Researcher: What surface of the target does the binder cover?

Modeller: A mostly helical face of a STAS domain-containing protein from Hamadaea, where hydrophobic and small polar side chains lie beside loops bearing acidic residues. The binder meets it with two helices and an N-terminal loop. All structures and binding changes here are a model's predictions, not measurements.

Researcher: The target sequence is: MLTVEISGDAAVTRVALAGELDLDSKALLAQAVLEAPAKVVELDLAALTYCDSAGIGALVTAQREARDDGRALYLVNVGGMVQTILQVSGVLTELTRRA

The starting binder is: MDLLDYDSPEFQFRIFLRTVYRLFKRAKEGEPELKDIAKIFLRRNSEYFEDLLKDYFGDEDDIEEAFDNPEELADLIDDFFRDNGEDKIEDFFN

Predicted starting complex, target first:
């Protein structure tokens, strides 16, 4: 199960993810990013406990689509098993790049 | 490099295989705790990719039996990559 909380200000939208990002839950991430109003979107993974290959794809897709729309999207507070999964899959550096 | 199609099942399968391979490799190279993460990742993704796994490992006699035992599936994948490296993943998609 994934829960998503949106916060932030006019400059930065924070999208906080809690639980598991997988094939069943990735649509919630996509919807939250679509609804995020700011030109900078921070995906906060502090409470994310699991991410599988579908979740990895969703994160990369979200960042790519934000960039195509003239926005920046990156991960913050990556840790635990999710950090290990993203690091060994080869996507962590790009997903955390703020520029 | 044409990894920008992150919506495709083929890209997701490549990420799945690469992640499992690297987790087991690093576990054997001095980070044994990563083996547990690799098994969780493999178990939770293998049913999603069952048909692609059978296509990719179609010459492996043990693949059908390994689906009932995730540790055997993990060992099969690890043994394959130990002998062949990550480049075989690219060959599957070409």
């Amino acid at each position: 199960m994934l829960t998503v909380e949106i916060s932030g200000d006019a400059a930065v939208t924070r999208v906080a993810l809690a639980g598991e990002l997988d094939l069943d839950s990735k649509a919630l991430l996509a919807q939250a990013v679509l609804e995020a109003p700011a030109k900078v979107v921070e995906l906060d993974l502090a409470a994310l406990t699991y991410c599988d290959s579908a979740g990895i794809g969703a994160l990369v897709t979200a960042q790519r689509e934000a960039r195509d729309d003239g926005r920046a999207l990156y991960l913050v507070n990556v840790g635990g098993m999710v950090q290990t999964i993203l690091q060994v899959s080869g996507v962590l550096t790009e997903l955390t790049r703020r520029a | 490099m044409d990894l920008l199609d992150y919506d495709s099942p083929e890209f997701q399968f490549r990420i799945f295989l690469r992640t499992v391979y690297r987790l087991f490799k690093r576990a054997k190279e001095g980070e044994p705790e990563l083996k547990d993460i690799a098994k969780i990742f493999l178990r939770r993704n293998s049913e999603y990719f069952e048909d692609l796994l059978k296509d990719y490992f179609g010459d492996e006699d043990d693949i059908e039996e390994a689906f009932d035992n995730p540790e055997e599936l993990a060992d099969l994948i690890d043994d394959f990559f130990r002998d062949n490296g990550e480049d075989k993943i690219e060959d599957f998609f070409n």

What does I15->M, in the binder's first helix, do?

Modeller: Predicted affinity is essentially unchanged. Isoleucine rests against the target's I56, and the longer methionine also reaches target S53 and S89, while binder D7 gains a salt bridge to target K26. The added contacts bring no clear benefit, so I15 stays.

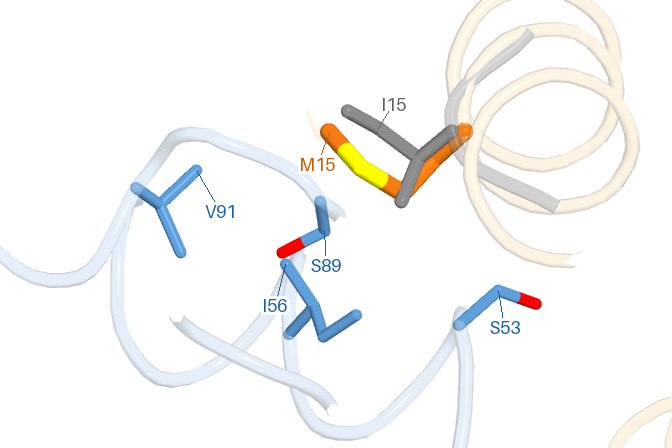
I15->M beside target S53, I56, S89 and V91, with the old side chain gray, the new one orange and target residues blue. Only one of the repeated predictions is pictured each time, with dashes for its possible hydrogen bonds; the text follows the consensus of the predictions, so the two can differ.

Researcher: And D7->S, in the N-terminal loop?

Modeller: This variant ranks level with the start. Aspartate hydrogen-bonds to target T61, which the shorter serine only grazes. Binder Y6 picks up packing and a hydrogen bond with target R64, which may compensate. D7 is kept.

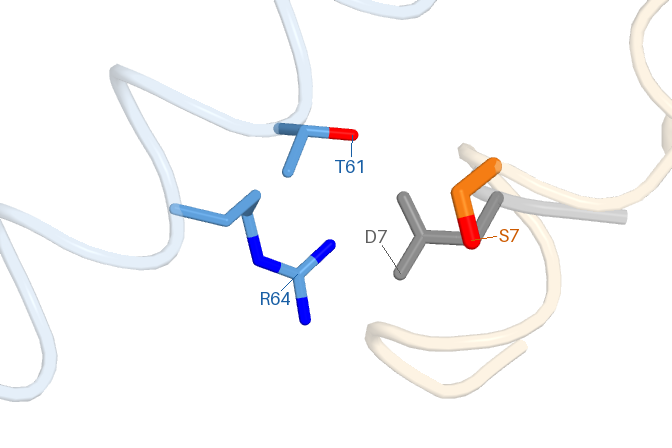
D7->S with target T61 and R64.

Researcher: What about R44->H, in the second helix?

Modeller: Again the score hardly moves. Arginine forms salt bridges with target E20 and D22 and lies against Y50. Histidine, shorter and mostly neutral, keeps only the Y50 contact, while binder Y6 gains one with target R64. The salt bridges may contribute little net, but the start remains the best design so far.

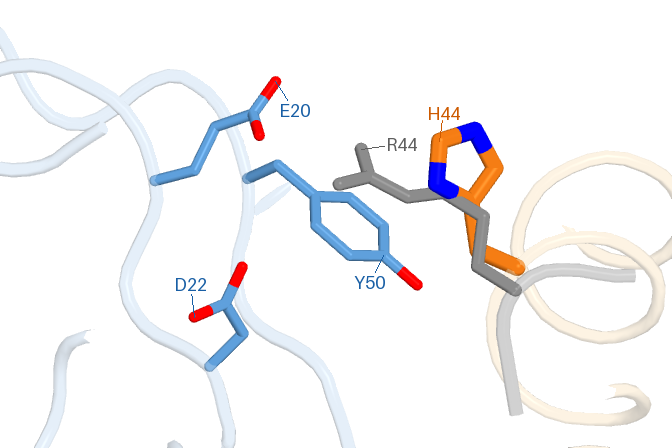
R44->H with target E20, D22 and Y50.

Researcher: How do R22->L and I37->R fare together, one in each helix?

Modeller: Predicted affinity decreases, so neither is kept. Leucine still touches target V88 but cannot make arginine's hydrogen bond to its backbone. At 37, a charged side chain replaces a hydrophobic one beside target M81, and the contact with T84 goes. Either could be costly, despite new contacts from binder R18, T19 and L34.

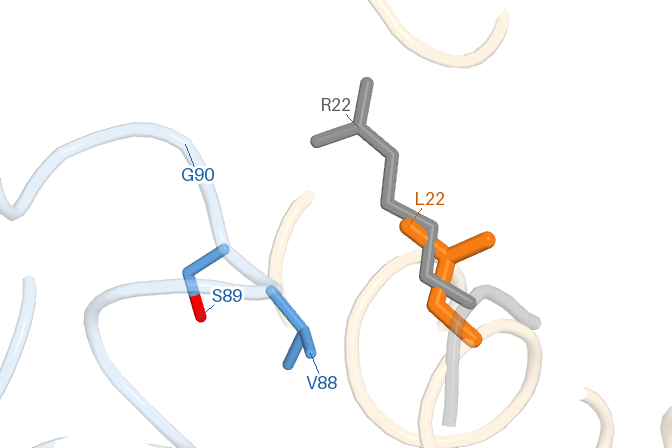
R22->L with target V88, S89 and G90.

Researcher: What happens with Y6->P, in the loop?

Modeller: Predicted affinity increases. Tyrosine touches only target V60, whereas proline nestles against G57, V60, T61 and R64. Its compact ring probably suits the space left by the target's glycine, and it may stiffen the loop too. This becomes the best design so far.

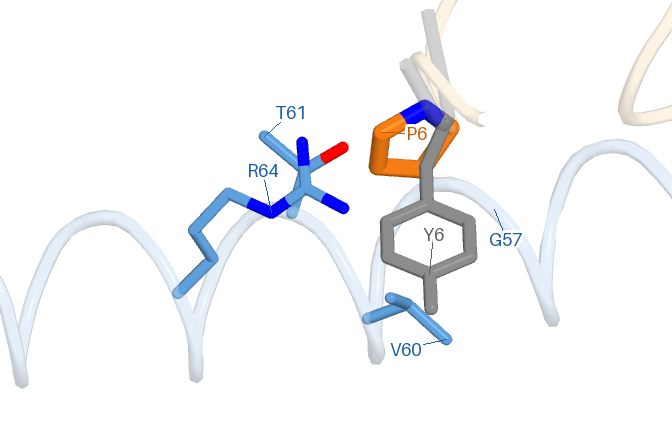
Y6->P with target G57, V60, T61 and R64.

Researcher: And T19->I, in the first helix?

Modeller: It is neither superior nor inferior by the score. Threonine only skims target I85, V88 and S89, while isoleucine settles against the last two. But binder D7 and N45 each lose a hydrogen bond, and binder I37 leaves target T84, so gains and losses may cancel. T19 stays.

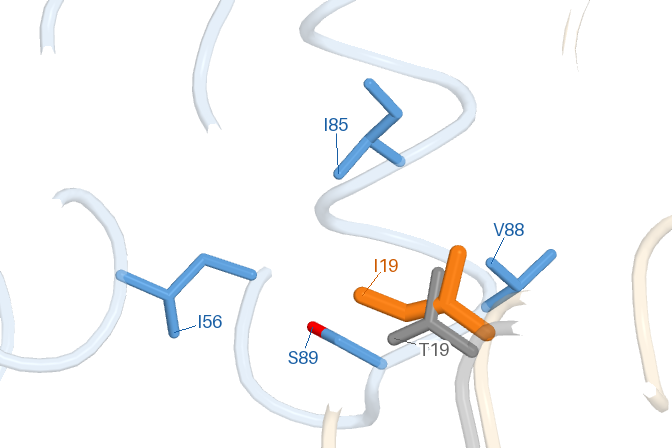
T19->I with target I56, I85, V88 and S89.

Researcher: What about P6->K with F41->Y, in the loop and second helix?

Modeller: The pair ranks lower and is dropped. Of proline's partners, lysine keeps only target T61, and binder D7 loses its hydrogen bond there. Tyrosine retains phenylalanine's packing on target D52, S53 and I85, giving up Y50 but hydrogen-bonding to the S53 backbone. The loosened loop is a plausible cause, though the two effects cannot be separated.

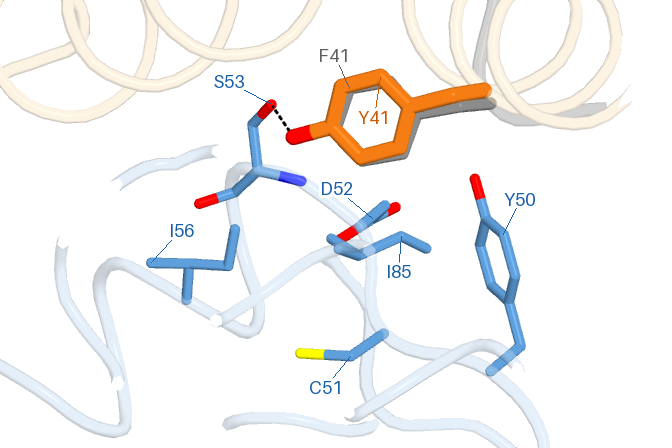
F41->Y with target Y50, D52, S53 and I85.

Researcher: And P6->K with F11->V, in the first helix?

Modeller: Predicted affinity decreases sharply. Lysine now just brushes target R64, forfeiting proline's packing. F11 only skims target G57, and valine makes no lasting contact. The steeper fall hints that a large ring at 11 supports the binder's local shape, but valine is not seen alone. Neither is kept.

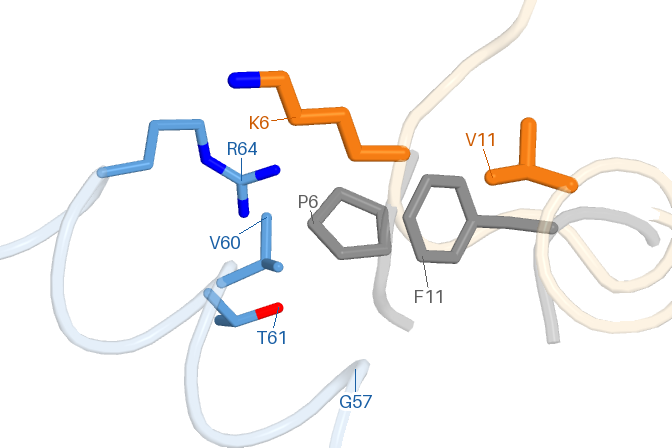
P6->K and F11->V with target G57, V60, T61 and R64.

Researcher: What does N45->D do in the second helix?

Modeller: It is superior by the score and joins P6 in the best design so far. Aspartate keeps asparagine's hydrogen bonds to the side chain and backbone of target S53, loses the one to Y50, and sits against D52, a like charge that should repel it. A carboxylate may accept the S53 bonds more strongly, and binder R44 regains its salt bridge with target D22, but the contacts only partly explain the gain.

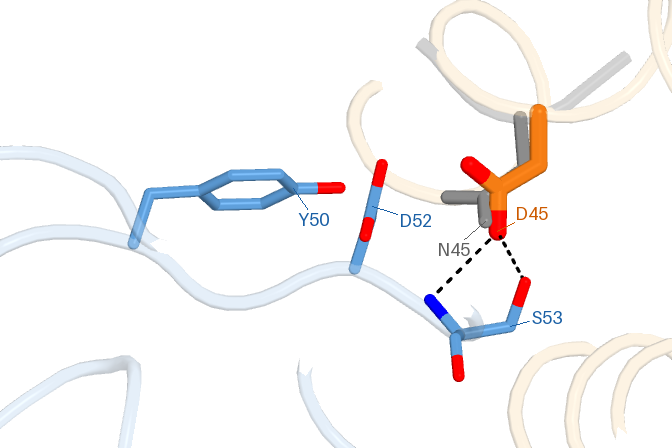
N45->D with target Y50, D52 and S53.

Researcher: How about R18->Y, in the first helix?

Modeller: That variant ranks lower. Arginine donates a hydrogen bond to the backbone of target S89, while tyrosine merely leans on that residue, as binder T19 now does too. Packing apparently cannot substitute for the bond, so R18 stays.

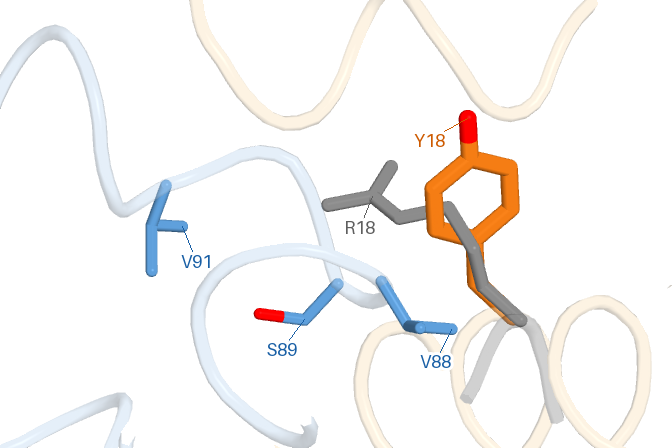
R18->Y with target V88, S89 and V91.

Researcher: And the binder's L23->F, further along that helix?

Modeller: Predicted affinity decreases. Leucine touches target V88, and phenylalanine spreads onto T84 and I85 as well. However, binder I37 loses target I85 and binder Q12 loses target S53. Despite other new contacts, the ring may crowd its neighbours and shift the fit. Leucine is retained.

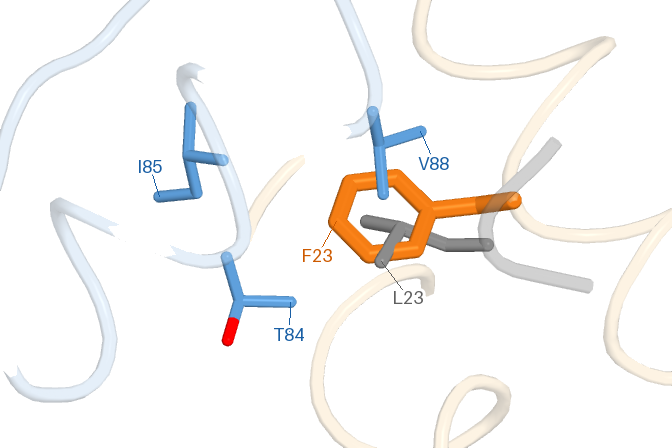
Binder L23->F with target T84, I85 and V88.

Researcher: What about the binder's L23->V with R26->Q, both in the first helix?

Modeller: This one is far inferior by the score and is discarded. Both original residues lie against target V88, and shortening them might uncover it. The model cannot place this binder reliably, though, so there are no new contacts to interpret.

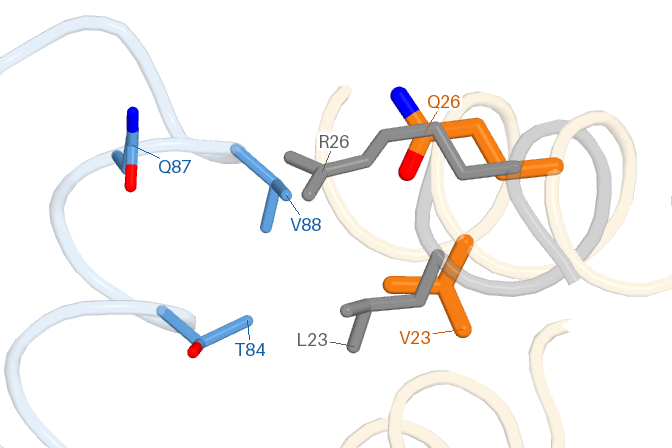
Binder L23->V and R26->Q with target T84, Q87 and V88.

Researcher: And R26->F alone?

Modeller: It ranks lower, so R26 stays. Arginine and phenylalanine both touch target V88, leaving the contacts with no explanation to offer. A flexible, charged side chain may simply suit this edge of the interface better.

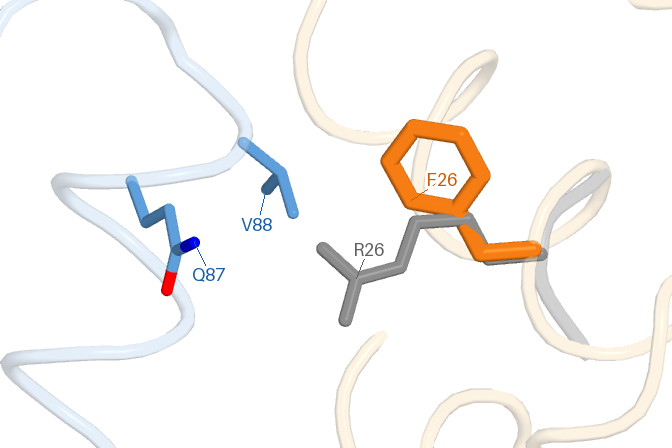
R26->F with target Q87 and V88.

Researcher: How do F11->R and F41->R fare, one in each helix?

Modeller: Predicted affinity decreases steeply, and both are rejected. F41 normally sits against target D52, S53 and I85, while F11 grazes G57. Swapping two aromatic rings for charges could disrupt the interface or the binder's fold, but no trustworthy bound arrangement emerges to show which.

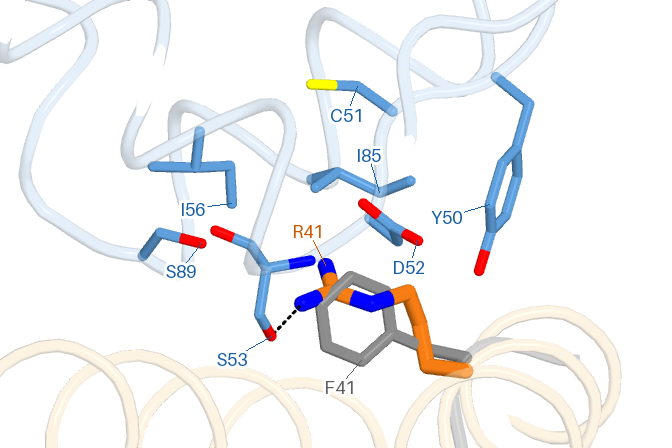
F41->R with target D52, S53, I56 and I85.

Researcher: What about P6->E with R26->Y?

Modeller: The combination is inferior by the score and is set aside. Glutamate keeps target V60 and touches T61 but loses proline's G57 and R64 contacts, and binder Q12 loses target S53. Tyrosine meets target V88 as arginine does. Both echo earlier losses, from removing P6 or putting a ring at 26, so either may contribute.

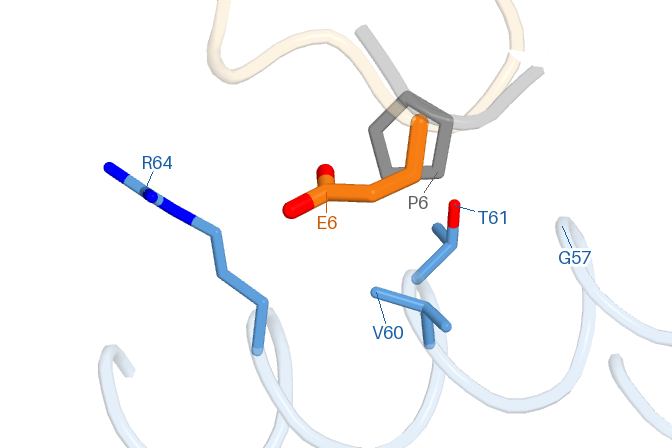
P6->E with target G57, V60, T61 and R64.

Researcher: And L4->K in the loop, with F11->Y?

Modeller: Predicted affinity increases, and both enter the best design so far. Leucine hardly meets target R64, whereas K4 hydrogen-bonds to it through the backbone, so the gain need not come from lysine's charge. Tyrosine keeps a ring at 11, lightly touching target V60 and V91 instead of G57. The loop may be better seated, but neither replacement can take the credit alone.

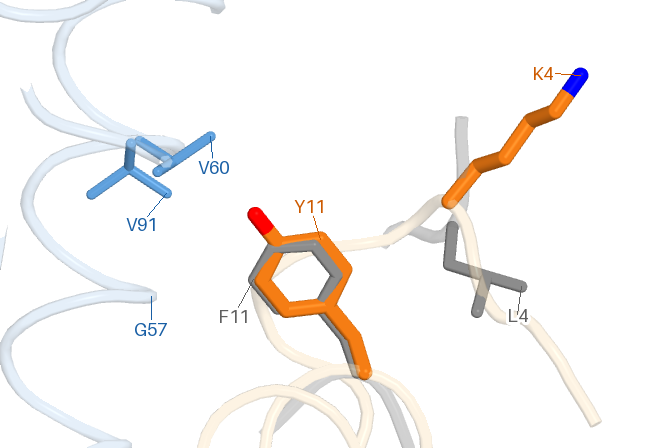
L4->K and F11->Y with target G57, V60 and V91.

Researcher: What happens with I15->M and R18->V together?

Modeller: They rank far lower and are not kept. Methionine holds target I56 but trades S53 for S89, and binder Q12 also loses target S53. Valine, short and nonpolar, gives up arginine's hydrogen bond to the target's S89 backbone and finds no stable partner.

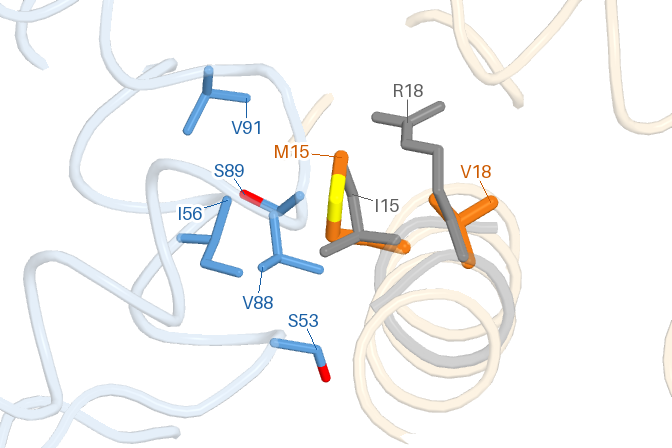
I15->M and R18->V with target S53, I56, V88 and S89.

Researcher: And I15->M by itself on this design?

Modeller: Predicted affinity decreases, though less than with the pair, which suggests R18->V adds its own cost. Methionine again trades target S53 for S89, and binder F41 loses target I56. The same replacement is neutral in the starting design, perhaps because isoleucine there has no S53 contact to lose. I15 stays.

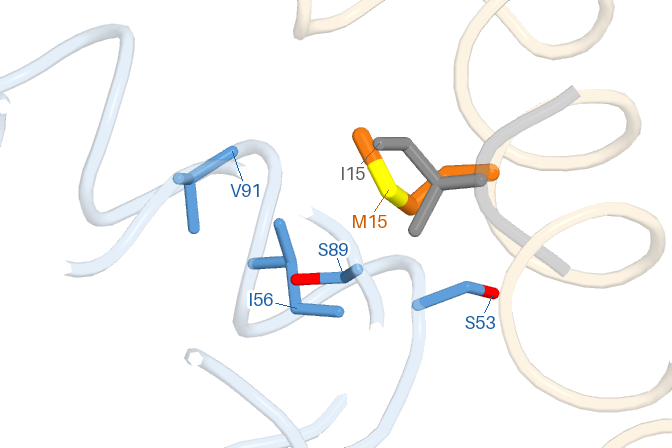
I15->M with target S53, I56, S89 and V91.

Researcher: What about R22->N with Y48->D, one in each helix?

Modeller: That variant is inferior by the score. Asparagine preserves arginine's packing and backbone hydrogen bond at target V88. Aspartate abandons tyrosine's contact with the target's L23, and binder Q12 loses target S53 and A54. Despite added packing around target V88 and S89, losing the ring is a plausible cause, though it is not isolated. Neither is kept.

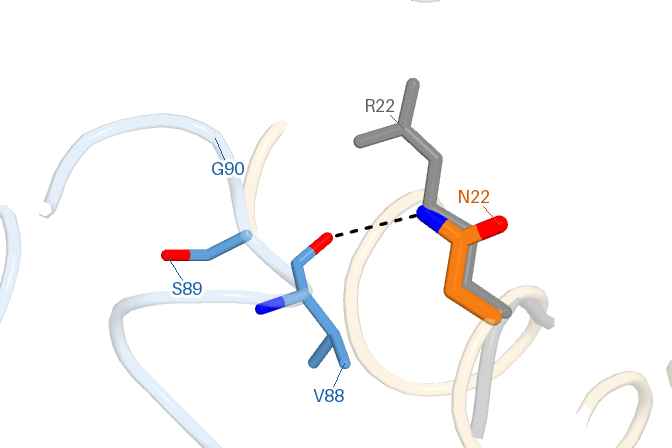
R22->N with target V88, S89 and G90.

Researcher: Which design is best overall?

Modeller: The one carrying L4->K, Y6->P, F11->Y and N45->D. It ranks far higher than the start, and its interface is predicted with confidence. Its sequence is: MDLKDPDSPEYQFRIFLRTVYRLFKRAKEGEPELKDIAKIFLRRDSEYFEDLLKDYFGDEDDIEEAFDNPEELADLIDDFFRDNGEDKIEDFFN

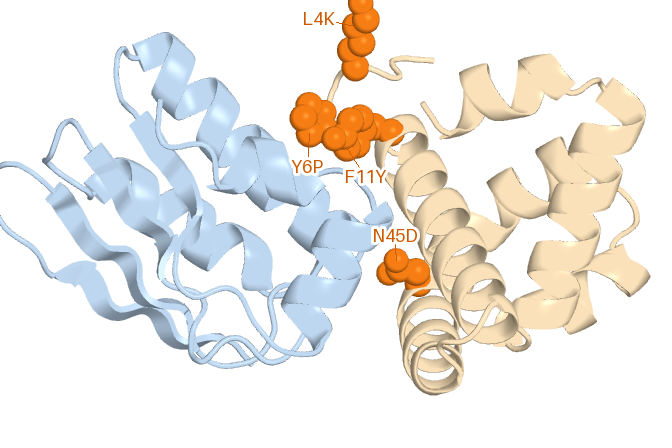
The final complex, with the target pale blue, the binder pale orange and side chains that differ from the start as orange spheres.

Researcher: So what does this target want from a binder?

Modeller: The predictions favor a compact proline at binder position 6, against target G57, V60 and R64, flanked by hydrogen bonds from the K4 backbone to target R64 and from D7 to target T61. They favor aspartate at 45 to bond with target S53, even beside D52, and arginine at 18 to reach the target's S89 backbone. Binder R22 makes a similar bond at target V88.

Hydrophobic side chains carry much of the remaining modelled interface: binder I15 on target I56, binder L23 on target V88, binder I37 and I40 around target M81, binder F41 on target I56 and I85, and binder Y48 on target L23. Binder R44 pairs with the target's acidic loop, though histidine does about as well in the starting design.

The predictions argue against aromatic rings at binder positions 18, 23 and 26, and against methionine at 15 in the improved design. Less certainly, since the evidence comes from pairs, they discourage charges at 6, 37, 41 and 48 and removing the ring at 11. Extra contacts alone do not reliably raise predicted affinity, especially when existing ones are displaced.